An arginine flanked by glutamates on one helix marked the site where a nanobody (VHH) was modelled against its target, an HTH arsR-type domain-containing protein from Flavobacteriaceae. The structures and binding effects described here, however plausible, were predicted and not measured.

Target sequence: MGASKTHIFSLPQNELAQVAKVLAHPARIAILEYISRQENCICNDLVDVIGLSQPTISQHLNEIKKIGLLKGTFEGKNLCYCINKERWEELQQSFNTFFTNINYNCC

Starting binder: QLQLVESGGGLVQAGGSMRLSCAASGSISGNSMGWHRQAPGKQRELVAAIFNESTYYDDSVKGRFTISRDNTKNTVYLQMNSLKVEDTAVYYCARLRNYKGEAKYWGQGTQVTVSS

Here is the predicted structure of the unmutated complex.
């Protein structure tokens, strides 16, 4: 049972769109920037850093997980996160490829 | 390093069904996963792929094969129905790179042989 959008668009088009959708929220950008600047995985409370409630932060973290950008454990005792550097680099390349594929002969 | 192990291959008569499994050594959540196959004397070709809710199928298997995943078990499946002799190949599980990506991690492969 496929989603209706897979019938019209290629898998790469759907992948890139889903990644962009996850990045299209300032809270998620702020969370990613904060985590990416840490020398180690973080196990601390993001509430004070980001200024959002814990349930809201958890919701945003779950959205980010959908595109594989986070490593860590989401066990009930402690939640520790770090950037998945491999995925970060792969997503960087995906956007670079997308924006580089233009044809200067037109217009 | 992500390790992928396929299982479930074997011999099956044409018209039959078979389910392949691919167990991953780590989380596959948020990654693109795929099944490739390589018939004797041919190049390895992508048969099916999945990213979250989005799936892709090669025209030769569309309607007969179904890819699915269970992120809690870090496992990807390929259900193959209405098998034909031309489906005979070694089937490889792969973790795919994003957008126009090629396979980054490969399994060892599992033989599927369809007899007439």
């Amino acid at each position: 049972m496929g989603a209706s959008k897979t019938h019209i668009f290629s898998l790469p088009q759907n992948e890139l769109a889903q990644v962009a959708k996850v990045l299209a929220h300032p809270a998620r950008i702020a969370i990613l920037e904060y985590i990416s600047r840490q020398e180690n995985c973080i196990c601390n409370d993001l509430v004070d850093v980001i200024g959002l409630s814990q349930p809201t932060i958890s919701q945003h973290l779950n959205e980010i997980k959908k595109i594989g950008l986070l490593k860590g454990t989401f066990e009930g005792k402690n939640l520790c996160y770090c950037i998945n550097k491999e995925r970060w680099e792969e997503l960087q390349q995906s956007f670079n490829t997308f924006f580089t594929n233009i044809n200067y002969n037109c217009c | 390093q992500l390790q992928l192990v396929e299982s479930g291959g074997g011999l099956v008569q044409a018209g039959g069904s078979m389910r392949l499994s691919c167990a991953a050594s780590g989380s596959i959540s948020g990654n693109s996963m795929g099944w490739h196959r390589q018939a004797p004397g041919k190049q390895r070709e992508l048969v099916a792929a999945i990213f979250n809710e989005s799936t892709y199928y090669d025209d030769s298997v569309k309607g007969r094969f179904t890819i699915s995943r269970d992120n809690t078990k870090n496992t990807v499946y390929l259900q193959m129905n209405s098998l034909k002799v031309e489906d005979t190949a070694v089937y490889y599980c792969a973790r795919l790179r994003n957008y126009k990506g090629e396979a980054k991690y490969w399994g060892q492969g599992t033989q599927v042989t369809v007899s007439s």

Numbering ran sequentially along each chain, without an antibody scheme. The arginine was target Arg87, flanked by Glu86 and Glu90. Every replacement was made in the binder, on the running best, and judged against it.

The first design, p.Tyr99Ile, altered a CDR3 tyrosine that lay against target Pro12, Leu16, Ser94, Thr97 and Phe98, its backbone hydrogen-bonded to Glu15. With isoleucine introduced, predicted affinity held steady, and Tyr99 stayed. Ile99 retained only the contacts with Pro12 and Ser94, suggesting that the ring's full reach was dispensable.

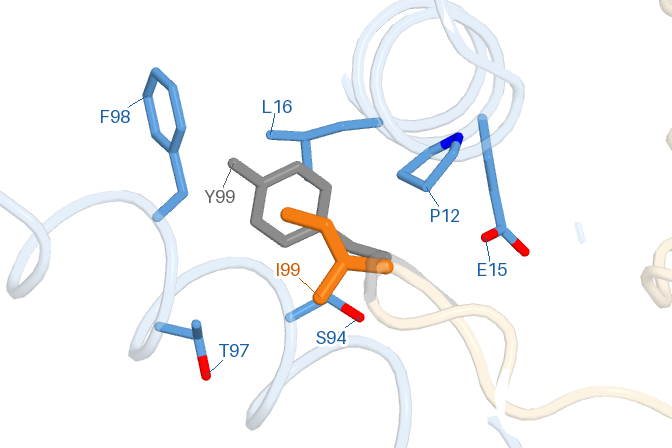
Close-up of p.Tyr99Ile, with the old side chain gray, the new one orange, and target residues including Pro12, Leu16 and Ser94 blue. The close-ups each come from a single predicted structure, whose polar contacts are dashed; the description keeps to bonds found in a majority of the models.

In CDR3, p.Arg95Tyr replaced an arginine that formed salt bridges with target Glu86 and Glu90, close to the like-charged Arg87. The modelled interface was plausibly less stable afterwards, so Arg95 remained. The variant could not be placed reliably; neutral tyrosine presumably could not complement the glutamates as arginine had.

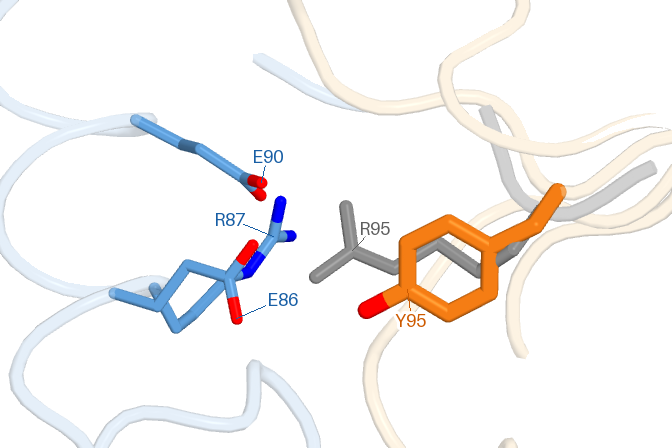
The p.Arg95Tyr replacement with target Glu86, Arg87 and Glu90.

The p.Ser32Lys design changed a CDR1 serine hydrogen-bonded to target Glu15. For predicted binding it was inconsequential, and it was not retained. Lys32 formed salt bridges with target Glu15 and Glu90 but approached the positive Arg87, while binder Tyr99 traded contacts with Leu16, Ser94 and Thr97 for others at Leu11 and Glu15. Gains and losses may have cancelled.

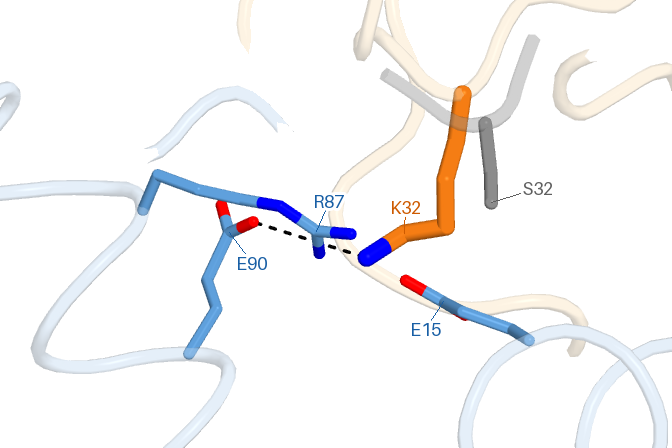
The p.Ser32Lys replacement with target Glu15, Arg87 and Glu90.

Also in CDR1, p.Asn31Tyr replaced an asparagine that only grazed target Arg87. For this variant, computed binding strength grew, and it became the running best. Tyr31 rested against Arg87 and hydrogen-bonded to target Asn84. Aromatic rings pair well with arginine's flat, cationic end, which may explain the gain.

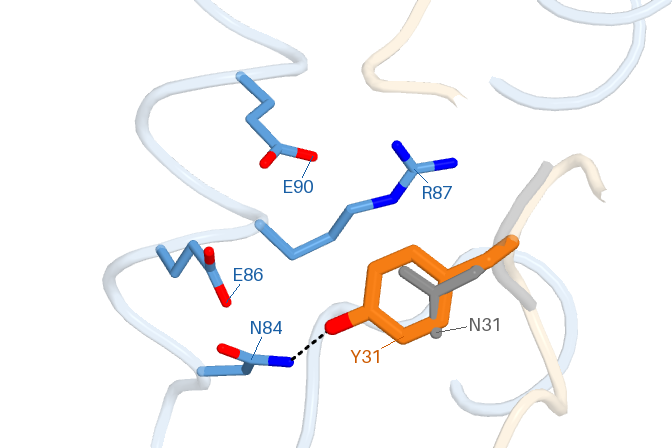
The p.Asn31Tyr replacement with target Asn84, Glu86, Arg87 and Glu90.

Next, p.Tyr31Asp exchanged that partner of target Asn84 and Arg87 for a short acid. With aspartate introduced, predicted affinity fell sharply, and Tyr31 was kept. No dependable binding geometry emerged. Loss of the ring, perhaps compounded by repulsion from target Glu86 and Glu90, was a likely cause.

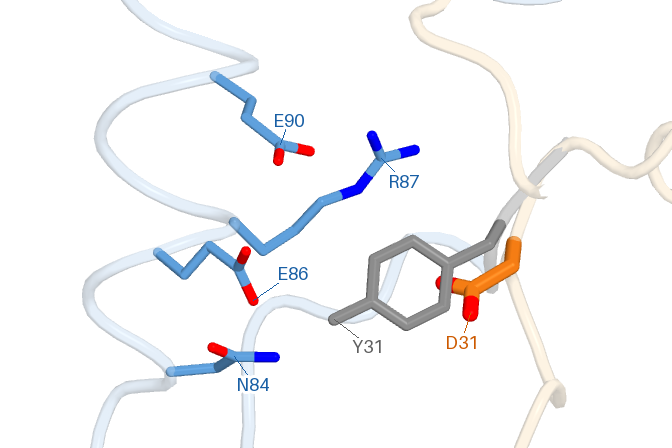
The p.Tyr31Asp variant laid onto the earlier design's pose, with target Asn84, Glu86, Arg87 and Glu90.

In CDR2, p.Phe51His altered a phenylalanine seated against target Glu15 and Gln18. The modelled interface was plausibly far less stable, and the design was set aside. Its contacts could not be assigned with confidence, but the smaller, more polar ring may have covered the aliphatic parts of those side chains poorly.

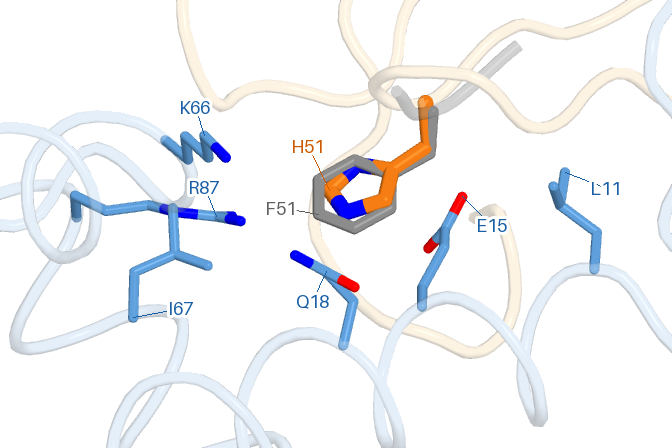
The p.Phe51His replacement amid target residues including Leu11, Glu15 and Gln18.

The p.Tyr99Leu design revisited the tyrosine covering target Pro12, Leu16, Ser94, Thr97 and Phe98, its backbone now hydrogen-bonded to Ser94. For predicted binding, the replacement made little difference, and Tyr99 stayed. Leu99 still met Pro12, Leu16 and Ser94, although binder Lys100 no longer packed against target Thr97. As with isoleucine, an aliphatic side chain apparently sufficed.

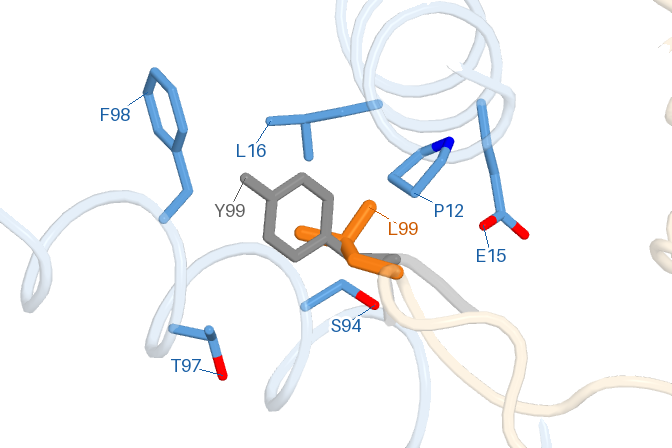
The p.Tyr99Leu replacement amid target residues including Pro12, Leu16 and Ser94.

With p.Phe51Arg, a long cation replaced the ring lying on target Glu15 and Gln18. Computed binding strength shrank greatly, and Phe51 was retained. No trustworthy arrangement was obtained. The chance of pairing with Glu15 seemingly could not compensate for losing a flat, nonpolar surface.

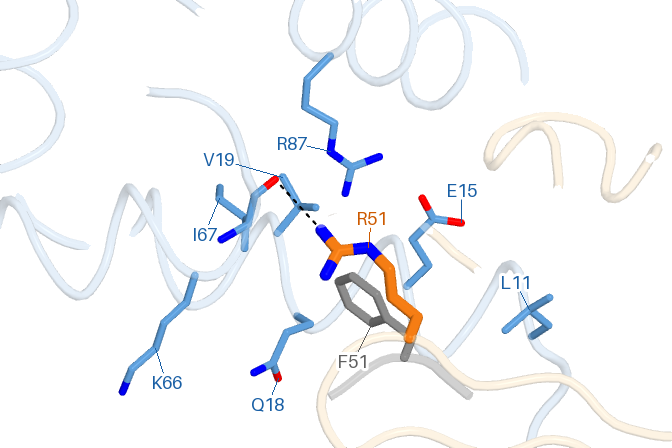
The p.Phe51Arg replacement amid target residues including Glu15, Gln18, Lys66 and Arg87.

The p.Phe51Gly design removed the same side chain from target Glu15 and Gln18 altogether. With glycine introduced, predicted affinity fell steeply, leaving the running best unchanged. The binder's placement was again uncertain. Because glycine adds neither bulk nor charge, the missing phenyl ring was probably the common problem at this position.

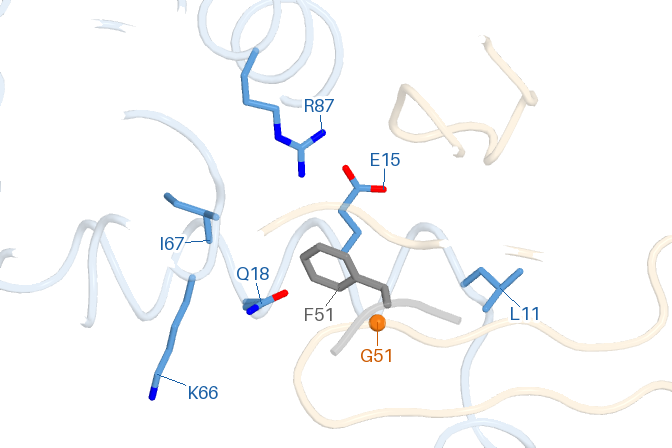
The p.Phe51Gly replacement amid target residues including Leu11, Glu15 and Gln18.

In CDR3, p.Asn98Gly replaced an asparagine that by then only brushed target Glu15, Glu90 and Ser94. The modelled interface was plausibly more stable, and this design became the running best. Gly98 had only marginal contact with target Pro12, Glu15 and Ser94, so contacts did not explain the gain. Less bulk or more backbone freedom may have helped the loop settle.

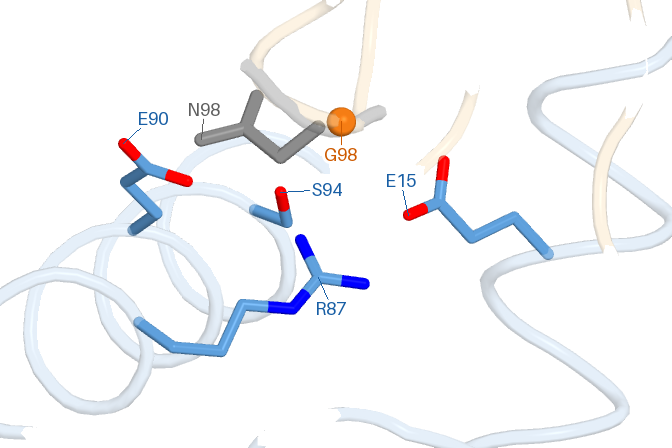
The p.Asn98Gly replacement with target Glu15, Arg87, Glu90 and Ser94.

The p.Gly30Glu design added a side chain where the CDR1 backbone hydrogen-bonded to target Arg87. For predicted binding it was harmful, and Gly30 stayed. Glu30 kept that bond and reached target Lys66 and Gly68. However, binder Asn52 and Ser54 lost their hydrogen bonds to Gln18, and Asn52 its bond to the Lys66 backbone. This disturbance of CDR2 probably outweighed new contacts with target Asn14 and Glu86.

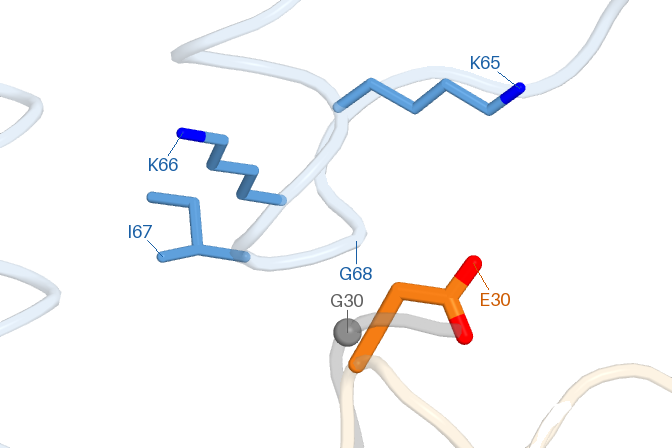
The p.Gly30Glu replacement with target Lys65, Lys66, Ile67 and Gly68.

In CDR2, p.Thr55Ser trimmed a threonine whose backbone hydrogen-bonded to target Thr6. Computed binding strength persisted, and the replacement was not carried forward. Ser55 merely skimmed target His7 and Leu11, suggesting that the original bond contributed little.

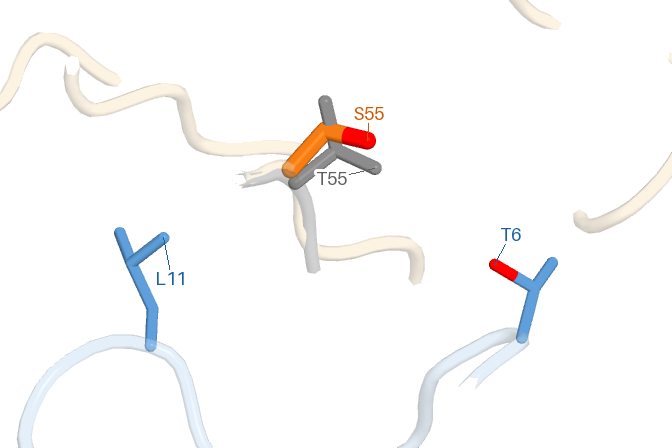
The p.Thr55Ser replacement with target Thr6 and Leu11.

The p.Tyr31Asp replacement then recurred, now alongside Gly98, removing the tyrosine that engaged target Asn84 and Arg87. With it introduced, predicted affinity again fell sharply, and Tyr31 remained. Asp31 found no lasting partner, and binder Arg95 lost its salt bridge to target Glu86, although Lys100 gained contact with target Pro12. The damage thus appeared to extend to the neighbouring charge network.

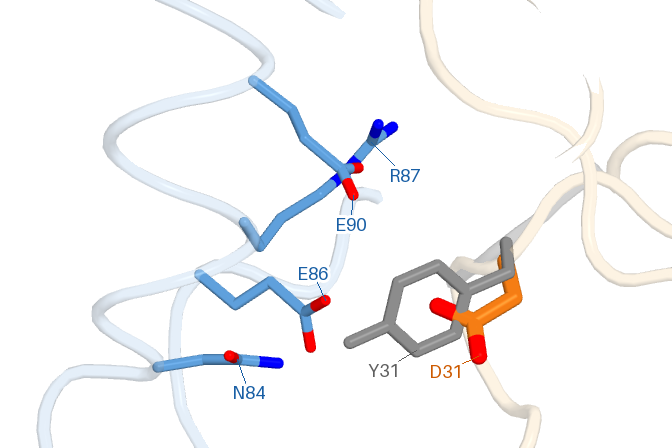
The p.Tyr31Asp replacement with target Asn84, Glu86, Arg87 and Glu90.

The p.Glu53Asp design shortened a CDR2 glutamate in faint contact with target Thr6 and Gln18. The modelled interface was plausibly as stable as before, and Glu53 stayed. Asp53 made no consistent contact, as might be expected of a peripheral position.

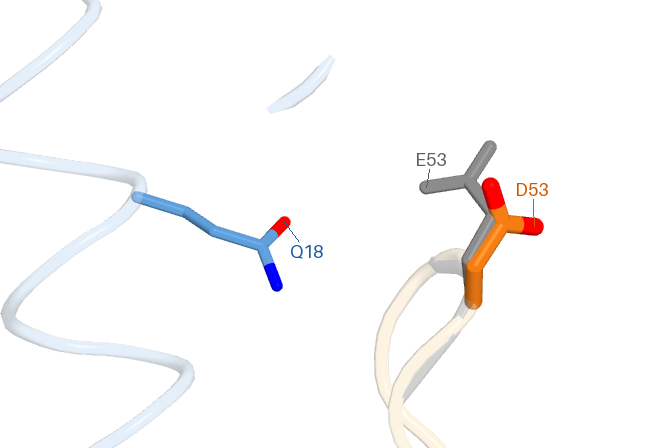
The p.Glu53Asp replacement with target Gln18.

In CDR3, p.Lys100Pro replaced a lysine that scarcely reached target Pro12 and Thr97. For predicted binding it was beneficial, and the design became the running best. Pro100 touched the same residues just as lightly, leaving the gain unexplained by contacts. Proline restricts the backbone and may have favored the loop's bound shape.

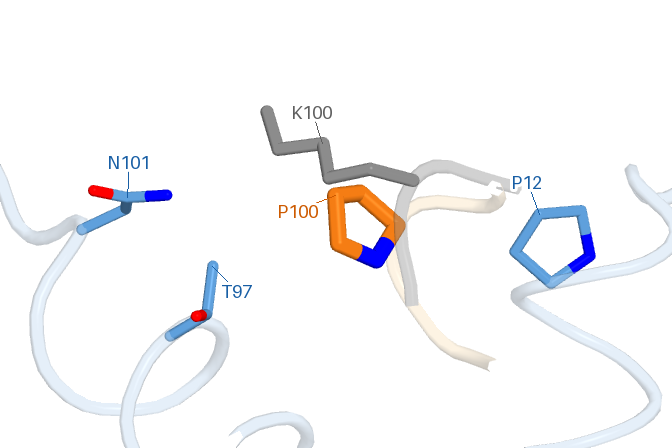
The p.Lys100Pro replacement with target Pro12, Thr97 and Asn101.

The p.Gly98Tyr design put a large ring where glycine had lightly touched target Glu15, Arg87 and Ser94. Computed binding strength shrank greatly, and Gly98 was kept. Tyr98 pressed against target Val19, Arg87, Glu90 and Leu91 and hydrogen-bonded to Arg87 and the Ile67 backbone. Meanwhile, binder Phe51 lost contact with target Leu11, and binder Arg95 came near the like-charged Arg87. Despite its own contacts, the ring probably unsettled the surrounding fit.

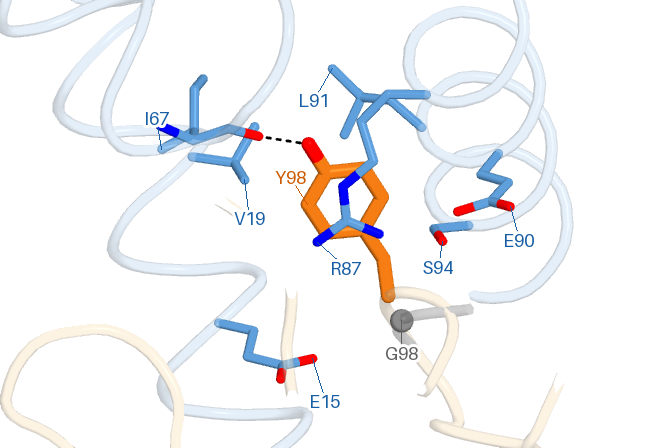
The p.Gly98Tyr replacement amid target residues including Val19, Ile67, Arg87, Glu90 and Leu91.

The best design overall combined p.Asn31Tyr, p.Asn98Gly and p.Lys100Pro. It was predicted to bind far better than the starting binder, and its interface was modelled with moderate confidence.

Final binder: QLQLVESGGGLVQAGGSMRLSCAASGSISGYSMGWHRQAPGKQRELVAAIFNESTYYDDSVKGRFTISRDNTKNTVYLQMNSLKVEDTAVYYCARLRGYPGEAKYWGQGTQVTVSS

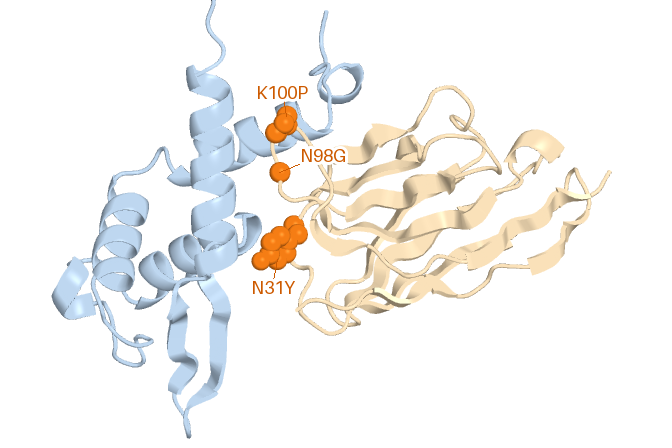
The whole final complex, with the target pale blue, the binder pale orange, and side chains differing from the start as orange spheres.

Overall, the predictions favored a binder anchored by aromatic side chains: tyrosine at position 31 against target Asn84 and Arg87, and phenylalanine at 51 against Leu11, Glu15 and Gln18. They favored arginine at 95, which paired with target Glu86 and Glu90 alongside binder Lys104, and intact hydrogen bonds from Asn52 and Ser54 to target Gln18. In CDR3, they preferred glycine at 98 and proline at 100, around a hydrophobic residue at 99, where tyrosine, leucine and isoleucine served about equally. They disfavored acids at 30 or 31, loss of the phenyl ring at 51, and tyrosine in place of either the charge at 95 or the glycine at 98.